Client: A helical alanine, with both its methyl group and its backbone within a binder's reach, marks this site on a VOC domain-containing protein from Pseudomonadota.

The target is: MRVFGMQHIGFTVPHLEEAVRFFEAAFGAVTCLETGRIEADDAFMQRRLGVPAGCRIENIKVLRIGNGTNLELFQYSGEEDGEEPLKRNSQSGGFHLAFEVDDCHSAADRLRQAGVDVLEGPTFVDAGAMQGLTWLYLRAPWGQFLELVSMNGALGYERAGGPKQWSPVTGE

The starting minibinder, 67 residues long, is: GYEELLERARNSDDPELRAYAKVFAKQYEDAKRFRDESGSEKDERMYNLLIWTFEDNVRDWFRRLGL

Computed backbone of the complex, before any changes:
């Protein structure tokens, strides 16, 4: 088996059009494709997608943001558990999406002025493997944790050589 | 500014640049319409965020596309 890399990150949002507008506004997202409602029966949904009977995909939009991987956003219907609170970063299953920006400080200022829920920071890492990283968390309007990162060069771990993180700035 | 860049892309011989210009123009018009129809302070903030982010990201998109 040959793995070429992460092709996309897929996740479900409560209101697809509102989520897309947020990613467009905050990160300059563009929609590459849209599917509309997926025709499927309960057996297909349960066995191939791992969701309860009665759930249906009402639409999928795939977004590009800069030179990053694709975001695949889902609008579902029929979920009986309703809107459960999203997990905290400290809980199992908690997750965030990180975007590399030119300057976390100016980005934080812009997002705060727009009324986005931006956590305290940015924070600069001054030692260790991530020395040189500036980072900041925020919440999307539906509560999803997002992160901004910025770097002015190599991070601390890079001094040892070996595999480096992929960068959307360089595309490598 | 970005309006001038969009106009250059709209008039490009490259069909991909013209397609991206159409997408970005639609995003701008949708945000403007949403703000105008809503009249809310929230929508005005989102519109302003779109313009600030849009200017930088449009330049980066078109730079990657060869404009």

Consultant: The structures and binding outcomes here are all computed, not measured. Each step is compared with the parent, the best design so far, and every change is in the binder.

Client: Binder Gln27, in helix 2, hydrogen-bonds to target Glu24 and the Ala29 backbone. True or false: Q27F would cost some binding.

Consultant: True, predicted binding is lost. No reliable pose emerges, but phenylalanine's side chain cannot make those bonds, which may be why.

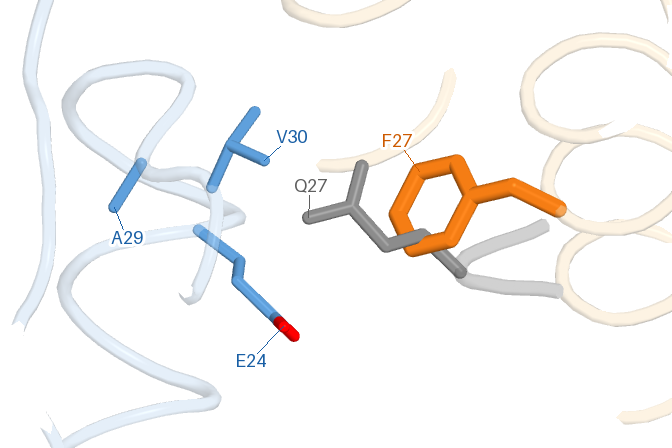
Q27F near target Glu24, Ala29 and Val30, with the old side chain gray, the new orange and target residues blue. Dashes in these pictures mark polar contacts in a single prediction; the description keeps to bonds found in a majority of the models.

Client: Binder Thr53, in helix 3, hydrogen-bonds to the target's Ala25 backbone and touches its Phe27. Is T53Y a gain or a loss?

Consultant: Seemingly a loss, with no convincing complex predicted. Tyrosine is probably too bulky this close to the target's backbone.

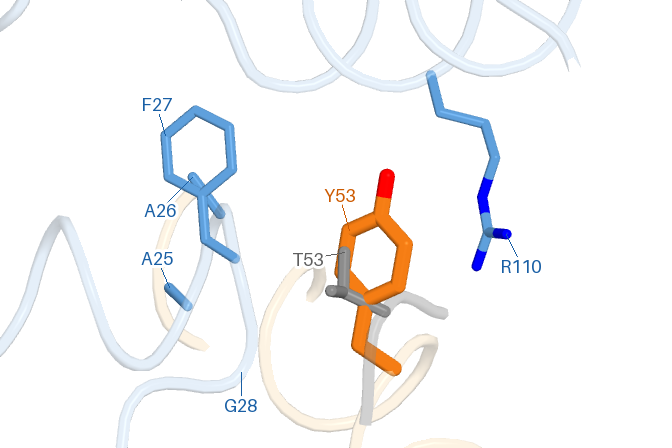
T53Y beside target Ala25, Phe27 and Arg110.

Client: Binder Arg45, also in helix 3, rests against target Ala114. Say whether R45Y hurts or helps.

Consultant: It hurts predicted binding and leaves the pose uncertain. A rigid ring may be a poor substitute for a flexible, charged side chain.

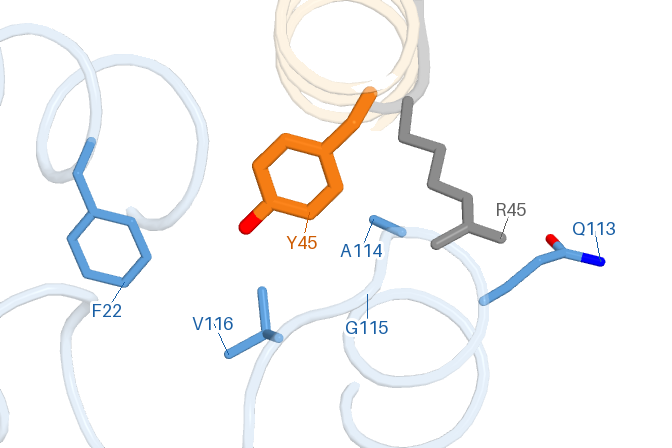
R45Y near target Phe22, Ala114 and Gly115.

Client: Binder Val23, in helix 2, grazes target Val30. True or false: V23L binds less tightly than the parent.

Consultant: False; predicted binding is roughly equal. Leucine meets Val30 more fully, apparently to no benefit, so valine stays.

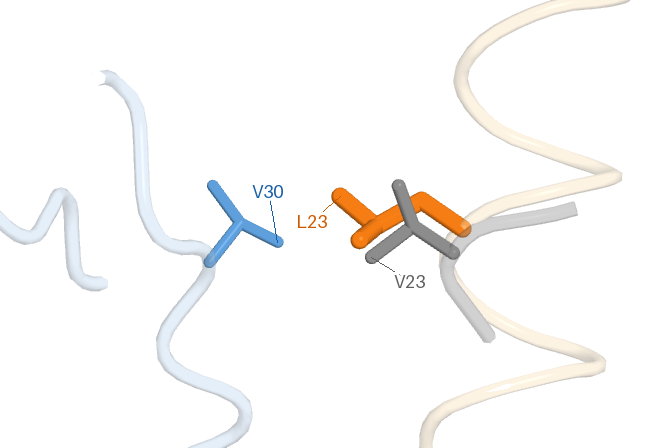
V23L beside target Val30.

Client: The binder's neighboring Phe24 leans on target Val30. Does F24N improve affinity?

Consultant: No, predicted affinity drops, and there is no dependable pose. Small, polar asparagine presumably covers valine poorly. The starting design remains the parent.

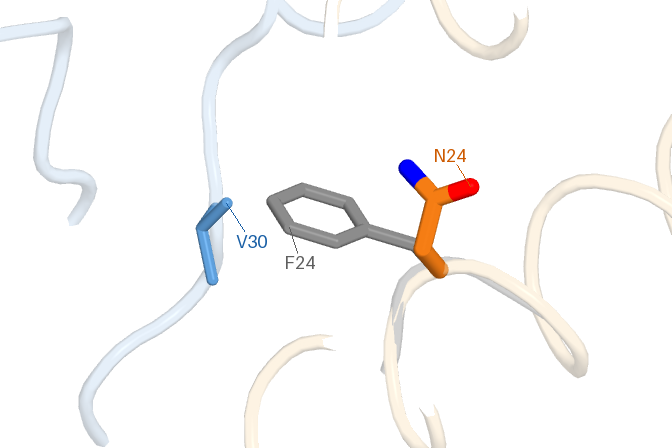
F24N beside target Val30.

Client: Leu67, in the binder's terminal loop, has no lasting target contact. Should I expect L67Q to leave binding intact, or change it?

Consultant: Expect a large change for the better; this becomes the parent. Gln67 makes no lasting contact either. Elsewhere, binder Tyr20 replaces Phe24 against target Val30, and binder Leu50 reaches target Glu24. Binder Gln27 loses its hydrogen bond to Glu24, and binder Asn57 leaves target Gly28. The binder seems to settle differently, though these contacts don't explain so large a gain.

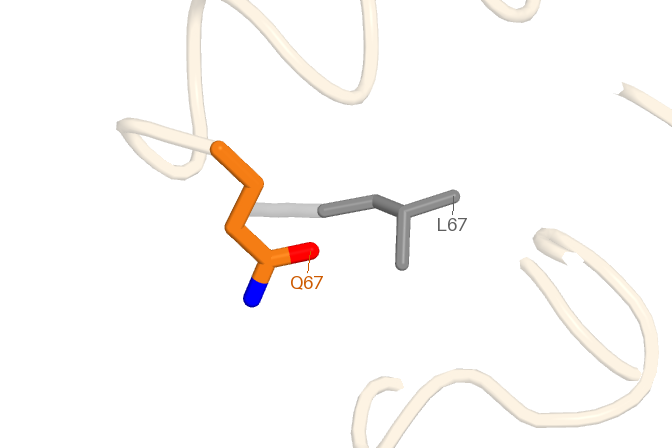
L67Q, with the old binder laid onto the new pose and no target residue close enough to draw.

Client: Binder Gln27 still touches target Glu24 and bonds to the Ala29 backbone. True or false: Q27R would cost some binding.

Consultant: True, much predicted binding is lost. Arginine forms a salt bridge with Glu24, but the backbone bond disappears, as does binder Val23's contact with target Val30. Pairing charges apparently cannot compensate.

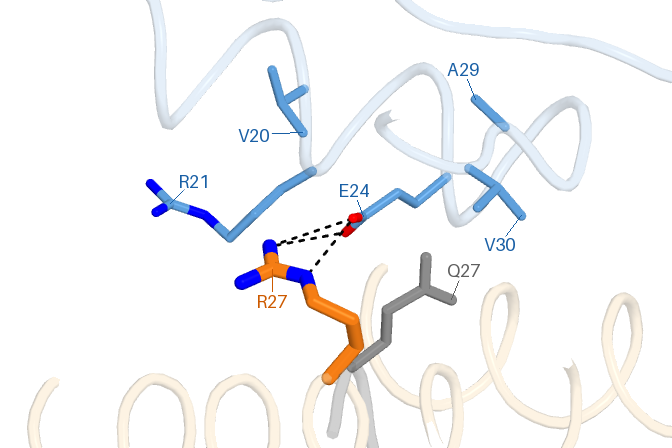
Q27R among target Glu24, Ala29 and Val30.

Client: Binder Arg45 now lies against target Ala114 and Gly115. Is R45M a gain or a loss?

Consultant: A large predicted loss. Methionine keeps those contacts and adds target Val116, while binder Lys42 and Asp43 form salt bridges with target Glu18 and Arg21. However, helix 2 loses its hold on target Val30 and the Ala29 backbone, suggesting a shift that sacrifices more useful contacts than it gains.

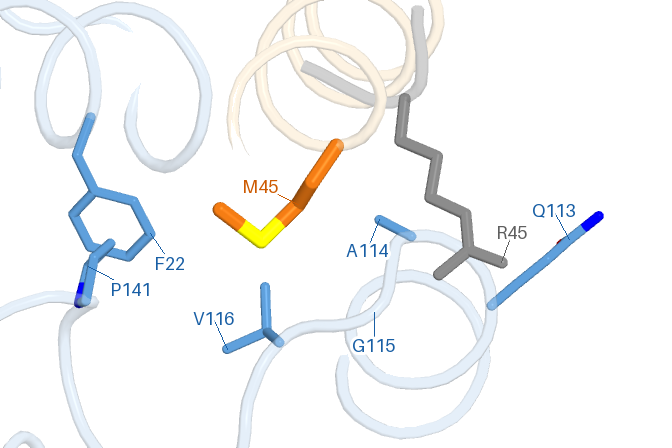
R45M beside target Ala114, Gly115 and Val116.

Client: Back to binder Gln27, against target Glu24 and Ala29. Say whether Q27H hurts or helps.

Consultant: It hurts, in the prediction. Histidine hydrogen-bonds to Glu24 but misses the Ala29 backbone. Phenylalanine, arginine and histidine all fall short, plausibly because glutamine's amide has the reach and geometry for that backbone bond.

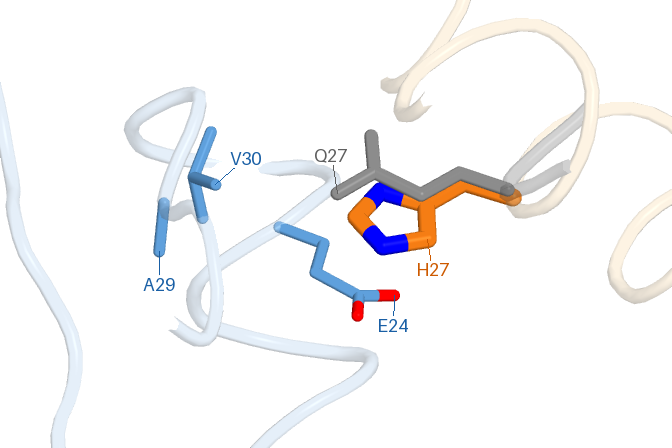
Q27H near target Glu24, Ala29 and Val30.

Client: Binder Phe34, in helix 2, lies against target Arg21. True or false: F34R binds less tightly than the parent.

Consultant: False; it is predicted to bind more tightly and is carried forward. Arg34 still touches Arg21, bringing like charges together, and binder Leu50 loses target Glu24. These contacts don't account for the improvement.

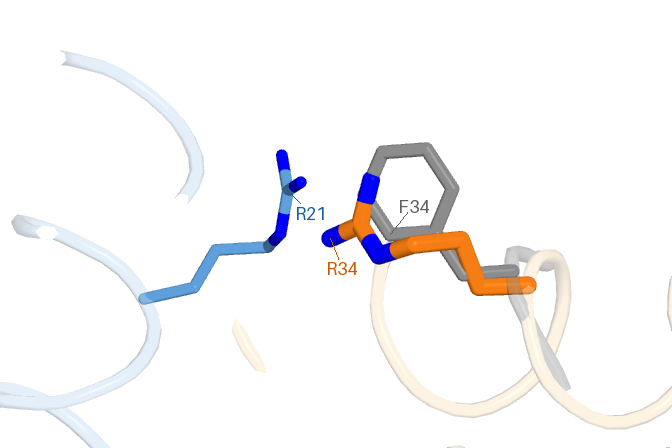
F34R beside target Arg21.

Client: Binder Thr53 retains its hydrogen bond to the target's Ala25 backbone. Does T53M improve affinity?

Consultant: No, computed affinity drops sharply, with no trustworthy pose. Methionine is longer and lacks the hydroxyl, and either difference could matter.

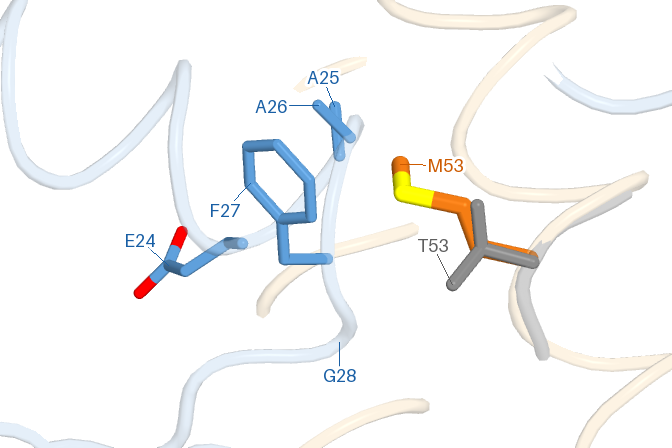
T53M laid onto the earlier design's pose, near target Ala25, Ala26 and Phe27.

Client: Gly1, at the binder's tip, makes no stable target contact. Should I expect G1D to leave binding intact, or change it?

Consultant: Expect it to stay intact. Aspartate finds no stable partner either. Binder Leu50 regains target Glu24 while binder Met46 loses target Ala114, perhaps an even trade. Glycine stays.

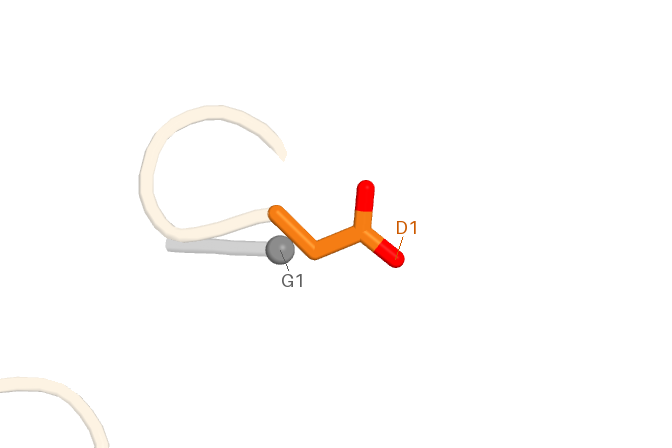
G1D, with no target residue close enough to draw.

Client: Take binder Thr53 again, bonded to target Ala25. True or false: T53N would cost some binding.

Consultant: True, and the predicted loss is large. Asparagine bonds to the backbones of target Ala25 and Ala26, and binder Arg45 gains target Gly115. Yet binder Tyr20 and Met46 lose target Val30 and Ala114, respectively. With tyrosine and methionine also losing, threonine's compact, branched shape seems to matter beyond its hydrogen bond.

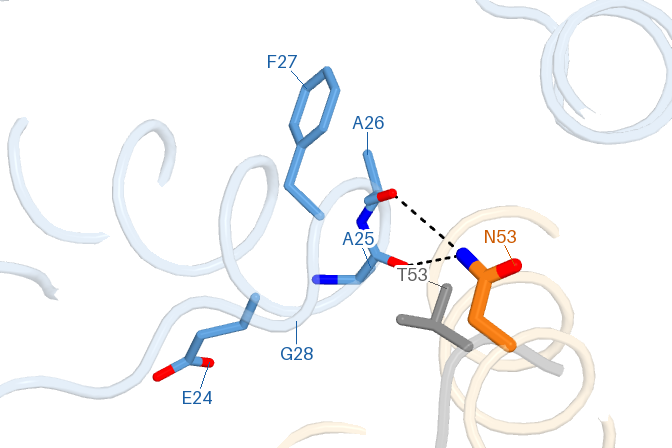
T53N beside target Ala25 and Ala26.

Client: Binder Glu16, in helix 2, has no regular target partner. Is E16D a gain or a loss?

Consultant: Seemingly neither; the prediction is a wash, and the parent stands. Aspartate keeps the charge and also lacks a partner, which may explain it, although binder Met46 slips off target Ala114.

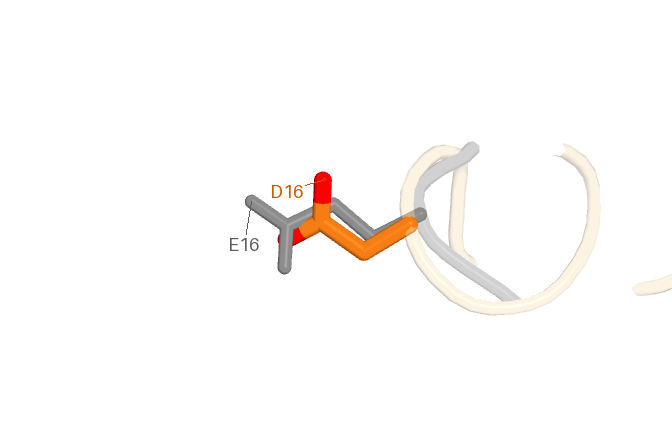
E16D, with no target residue near enough to show.

Client: Binder Ala31, also in helix 2, makes no persistent target contact. Say whether A31H hurts or helps.

Consultant: It helps predicted binding, so this step is kept. Histidine lies against target Arg21 and hydrogen-bonds to target Glu24. Binder Asp30 gains a salt bridge with Arg21, though it also nears the like-charged Glu24. Binder Arg34 stops packing against Arg21, and binder Met46 trades target Ala114 for Phe22. The larger polar side chain probably spans a gap that alanine cannot.

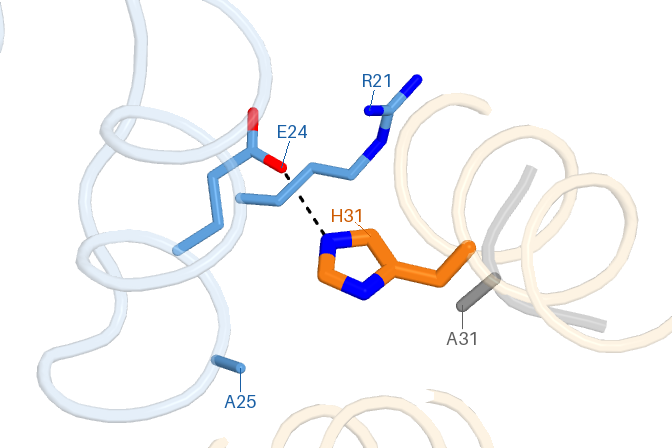
A31H among target Arg21, Glu24 and Ala25.

Client: Binder Trp52, in helix 3, covers target Arg110 and Gln113. True or false: W52T binds less tightly than the parent.

Consultant: False; modelled binding is roughly equal, and tryptophan stays. Threonine touches Arg110 but not Gln113, and binder Leu49 loses target Leu111. The large ring appears dispensable.

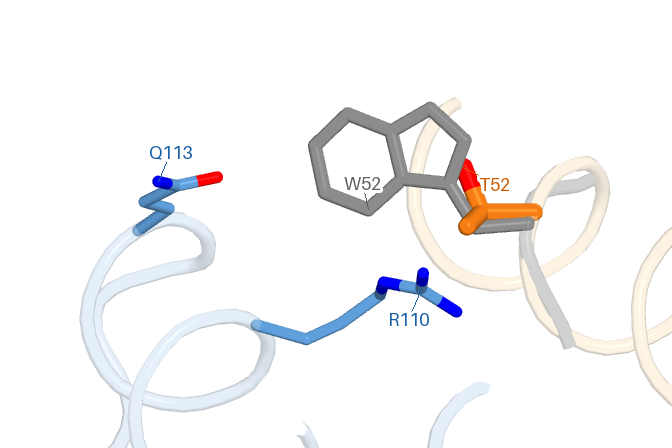
W52T beside target Arg110 and Gln113.

Client: Which design comes out best?

Consultant: A31H/F34R/L67Q, predicted to bind far better than the start, with a confidently modelled interface: GYEELLERARNSDDPELRAYAKVFAKQYEDHKRRRDESGSEKDERMYNLLIWTFEDNVRDWFRRLGQ

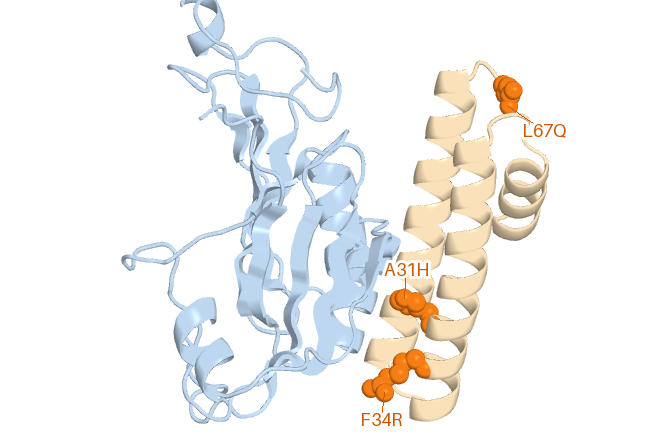
The final complex, with the target pale blue, the binder pale orange and the A31H/F34R/L67Q side chains as orange spheres.

Client: What does this target want from a binder?

Consultant: The predictions favor well-fitted hydrogen bonds to its backbone, from binder Gln27 to target Ala29 and from binder Thr53 to target Ala25. Nonpolar packing surrounds them: binder Met46, Leu49 and Leu50 cover target Ala25, while binder Tyr20 and Val23 cover target Val30.

Charged patches suit polar partners. Binder His31 meets target Arg21 and Glu24, and in the final model binder Asp30, Arg34 and Asp56 pair with target Arg21, Glu18 and Arg110, respectively. The predictions also favor binder Arg45 and, for unclear reasons, Gln67, while tolerating leucine at 23 and threonine at 52.

They argue against asparagine at binder position 24, longer side chains at 53, and replacing Gln27 or Arg45 for an added salt bridge or extra packing at the expense of the hold on target Ala29 and Val30.